# Shaping a minibinder for a streptococcal RelE/ParE family protein

The target, a RelE/ParE family protein from Streptococcus: MEFESYSVILAPAVEKELADIYAYFSEQFSEEIAKRRIGMIVEALESLQIFPERGFNADNRFGKQIDPPHLTRGYVIGKDYIALYRVVEKEVRVGHLFATKSDYVKLLK

The starting binder, 76 residues long: SEFERLAKKLRKQIKKIKKKPHPTLKGLKKAVKILRKLIKVAAALDVDDEKYAIADELAVTIMRLIKKYKRYKAEQ

The target site includes a helix spanning E43 to I50, a loop carrying F51, R54 and F56, a strand from Y75 to I77, and the N-terminal E2 and F3. All structures and binding effects here are computed, not measured, and may be mistaken. Each mutant is made from, and compared with, the best design so far, called the incumbent.

## The target's strand and helix

Q: What do Y52Q and D56T do in binder helix 3?

A: They give a better predicted binder, which becomes the incumbent. The start has no reliably modelled binding position, whereas Q52 now touches target V76, and T56 rests against target Y75 and hydrogen-bonds to the V76 backbone. Threonine's short, hydroxyl-bearing side chain plausibly suits an exposed strand, though neither mutation can be credited alone.

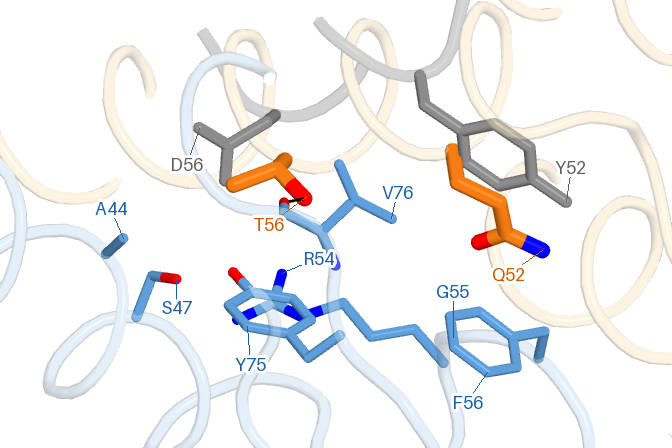
D56T and Y52Q, with old side chains gray, new ones orange, and target residues including R54, Y75 and V76 blue. Throughout, dashed lines are the polar contacts of just the one model drawn; the text counts only contacts that most of the models share.

Q: How does M63F, further along helix 3, fare?

A: Predicted binding is about the same, so M63 stays. Both side chains touch target E46 and S47, and the ring exchanges E43 for Q49 and I50. Binder K67 loses its salt bridge to target E46, so gains and losses may cancel.

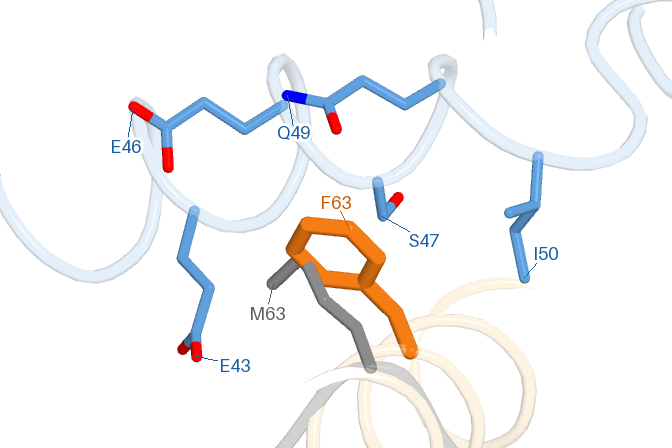
M63F beside target E43, E46, S47, Q49 and I50.

Q: What about V60Y with Y69K, in the same helix?

A: The modelled interface deteriorates severely, leaving no dependable placement. The incumbent's V60 sits against target E43 and A44, while its Y69 only grazes target E2. Tyrosine may be too bulky at 60, although Y69K could contribute.

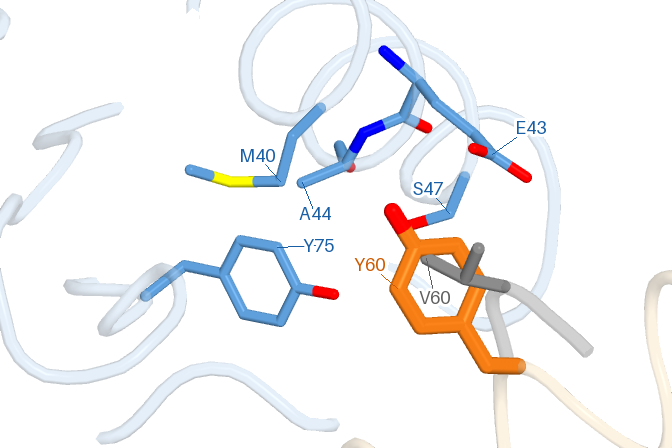
V60Y near target M40, E43, A44 and Y75.

## The target's N terminus and helix face

Q: What comes of L28F in binder helix 2?

A: This mutant is a poorer predicted binder. Either side chain touches target F3, but binder L25 shifts from F3 to target M1. The larger ring may disturb its neighbour's fit.

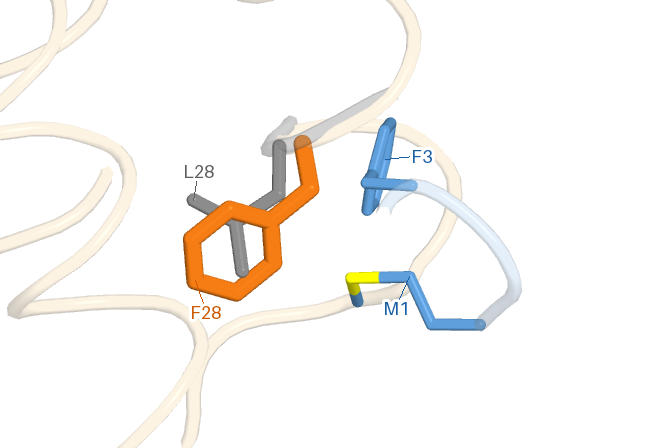
L28F with target M1 and F3.

Q: And L35M in helix 2, together with M63Y in helix 3?

A: The modelled interface improves greatly, and both mutations are kept. M35 touches target F51, as leucine does. Y63 retains methionine's contacts with target E43, E46 and S47, reaches I50 and hydrogen-bonds to Q49. Since phenylalanine makes little difference here, the hydroxyl may matter, but L35M's share is unresolved.

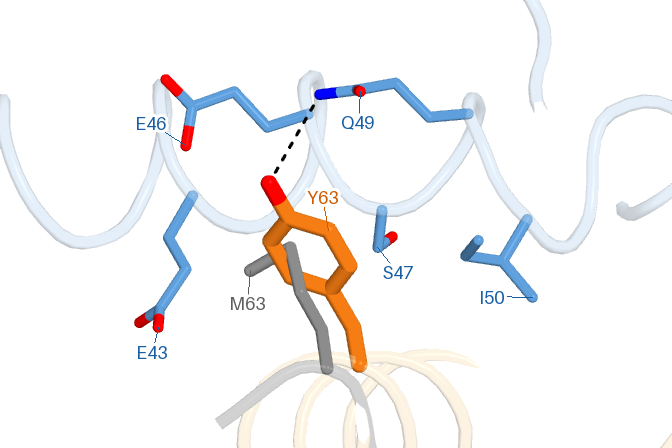
M63Y alongside target E43, E46, S47, Q49 and I50.

Q: What happens with L25M in helix 2 and I66L in helix 3?

A: The pair makes a poorer predicted binder. M25 leaves target E2 and F3 for M1, while L66 keeps target F3 and I50 and adds M1. Binder L28 also loses F3, suggesting that a looser hydrophobic cover over this ring is costly.

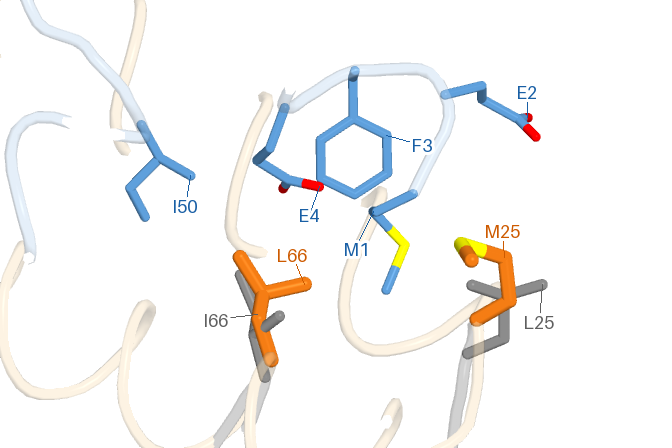
I66L and L25M around target M1, E2, F3 and I50.

Q: How do V60R and Y63N affect helix 3?

A: The modelled interface deteriorates sharply. R60 forms a salt bridge with target E43, but N63 keeps only target I50 from tyrosine's partners. Binder T56 also loses its hydrogen bond to the strand. The new charge pair apparently cannot offset these losses.

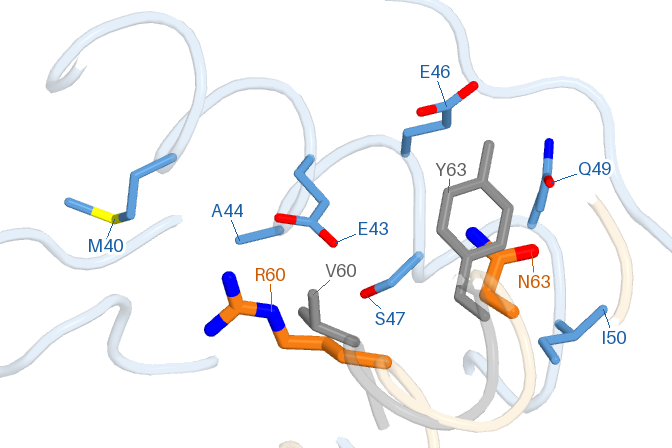
Y63N and V60R facing target E43, A44, S47, Q49 and I50.

## Around the target's F51 and R54

Q: What follows from the adjacent helix 3 mutations A59Y and V60Y?

A: The result is a far poorer predicted binder with no reliable docking position. In the incumbent, A59 meets target F51 and R54, and V60 meets target E43 and A44. Both mutants containing V60Y lose their placement, which hints at crowding there without isolating the cause.

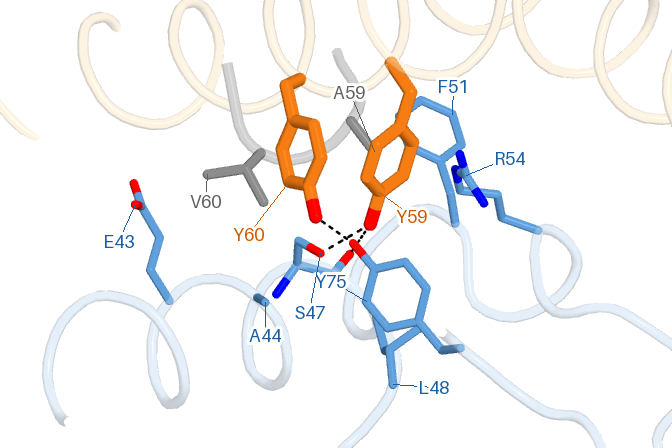
A59Y and V60Y among target E43, A44, F51 and R54.

Q: What does A59W do alongside R64K, also in helix 3?

A: Together they yield a much better predicted binder, the new incumbent. W59 keeps alanine's contacts with target F51 and R54, extends to S47 and I50, and hydrogen-bonds to the S47 backbone. It probably fills space that alanine leaves empty. K64 preserves arginine's salt bridge with target E43.

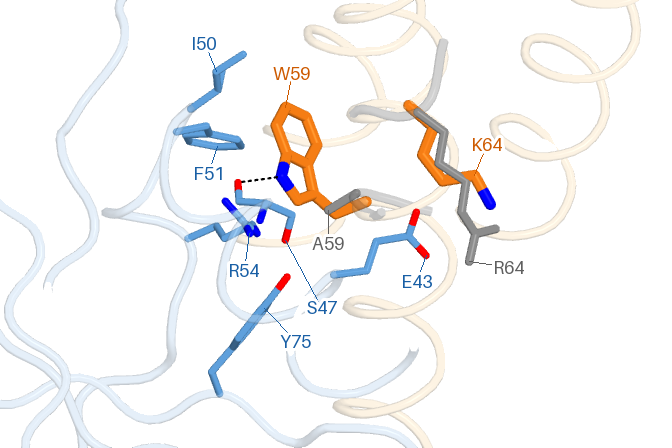
A59W and R64K with target E43, S47, I50, F51 and R54.

Q: What if W59A restores alanine while K64 stays?

A: The modelled interface deteriorates greatly, so W59 is retained. Alanine still touches target F51 and R54 but loses I50 and S47, hydrogen bond included. This isolates position 59 and points to tryptophan as the main source of the preceding gain.

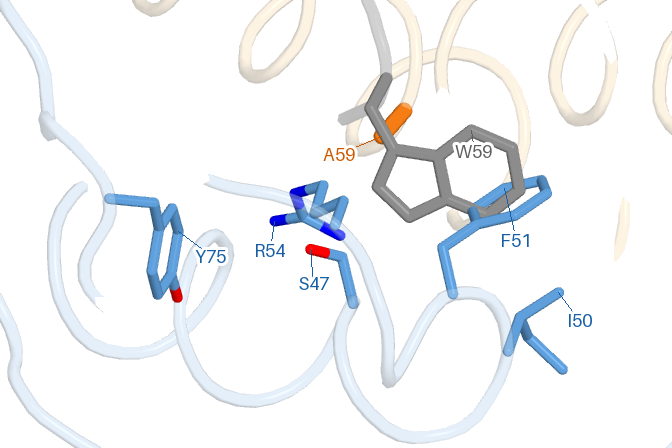
W59A beside target S47, I50, F51 and R54.

## The target's strand edge

Q: How does the helix 3 pair Q52M and T56Y perform?

A: It makes a far poorer predicted binder. Q52 lies against target F56 and V76, whereas M52 finds no lasting partner. Y56 still touches target Y75 and V76, but its hydrogen bonding moves from the backbone of V76 to that of R54 and F56. Either change could be responsible.

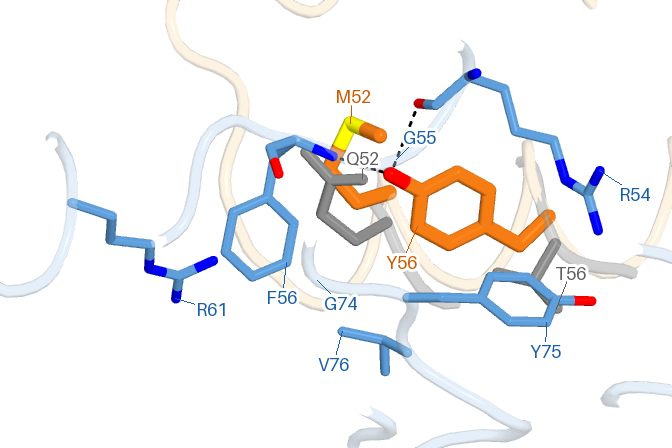
T56Y and Q52M near target R54, F56, Y75 and V76.

Q: And T56L by itself?

A: The modelled interface deteriorates badly. Leucine contacts target A44, Y75 and I77, but has no hydroxyl to bond with the V76 backbone. Hydrophobic contact seems an inadequate substitute for that polar anchor.

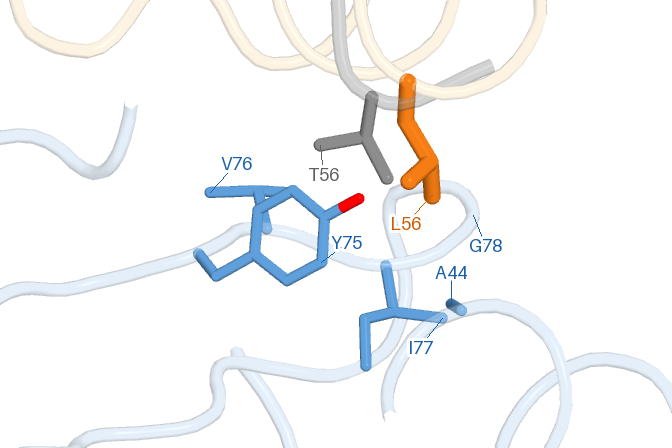
T56L against target A44, Y75, V76 and I77.

## The rim and centre of the site

Q: What is the effect of R36L in helix 2 and V47Q in the following loop?

A: Predicted binding is essentially unchanged, and the incumbent stands. L36 gives up arginine's contact with target F51 and only brushes R54. Position 47 goes from no stable contact to skimming target R61. Binder V32 picks up target F51, perhaps compensating.

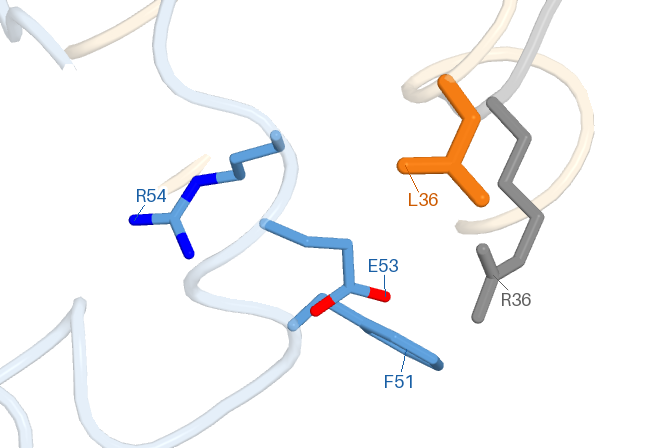
R36L near target F51, E53 and R54.

Q: Where does Y63S, in helix 3, leave the design?

A: It is a poorer predicted binder. Serine keeps target S47 but loses E46, I50 and tyrosine's hydrogen bond to Q49. A hydroxyl here appears to need the ring's reach and surface.

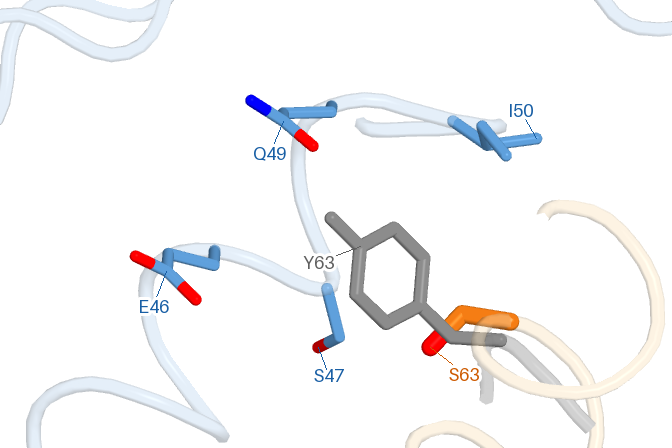
Y63S with target E46, S47, Q49 and I50.

Q: What do L25V in helix 2 and T56M in helix 3 bring?

A: The modelled interface deteriorates steeply. V25 touches target E2 in place of F3. M56 lies against target Y75 and I77 without bonding to the V76 backbone. That loss echoes T56L, though L25V may add to the cost.

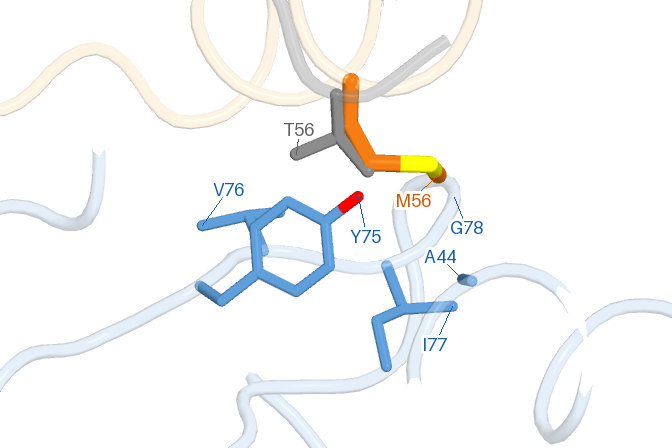
T56M beside target A44, Y75, V76 and I77.

Q: How does W59Q fare in the middle of helix 3?

A: The modelled interface improves, and this mutant becomes the incumbent. Glutamine gives up target I50 but keeps F51 and R54, and replaces the S47 backbone bond with hydrogen bonds to target S47 and Y75. Its flexible amide may suit these hydroxyl-bearing residues better than tryptophan's rigid ring, while alanine can bond to neither.

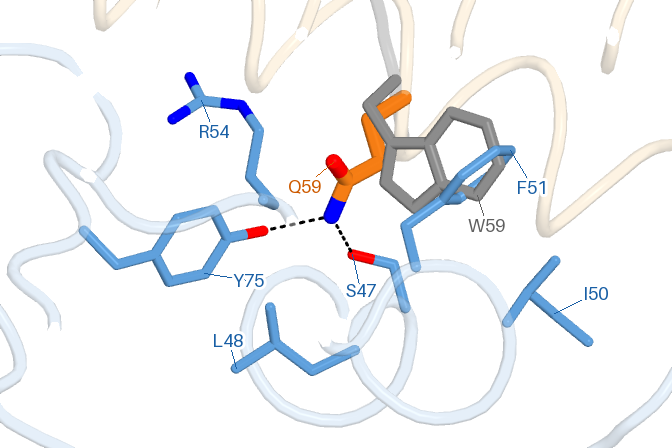
W59Q among target S47, F51, R54 and Y75.

## The whole interface

The best design overall carries L35M, Y52Q, D56T, A59Q, M63Y and R64K. It is a far better predicted binder than the start, with a confidently modelled interface.

Its sequence: SEFERLAKKLRKQIKKIKKKPHPTLKGLKKAVKIMRKLIKVAAALDVDDEKQAIATELQVTIYKLIKKYKRYKAEQ

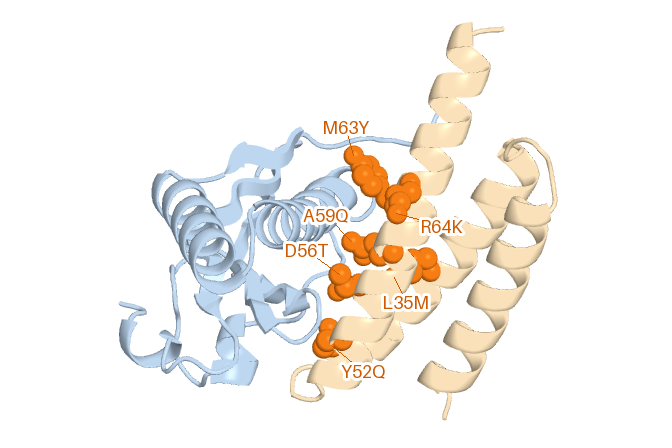
The final complex, with the target pale blue, the binder pale orange and side chains that differ from the start as orange spheres.

The predictions favor a binder whose helix 3 offers well-placed hydrogen bonds. Threonine at 56 engages the target's V76 backbone, supported by glutamine at 52 beside target R54 and F56. Position 59 benefits from reach and hydrogen bonding, with glutamine ahead of tryptophan and tryptophan well ahead of alanine. Tyrosine at 63 spans the target helix and bonds to its Q49.

Around this core, the favored design covers target F3 with L25, L28 and I66, surrounds target F51 with V32, M35, I39 and I62, and pairs K64 and K67 with target E43.

The predictions argue against larger hydrophobic or aromatic residues at binder position 56, very small ones at 59 or 63, and phenylalanine at 28. More tentatively, since the evidence comes from paired mutations, they favor keeping leucine at 25 and a compact valine at 60.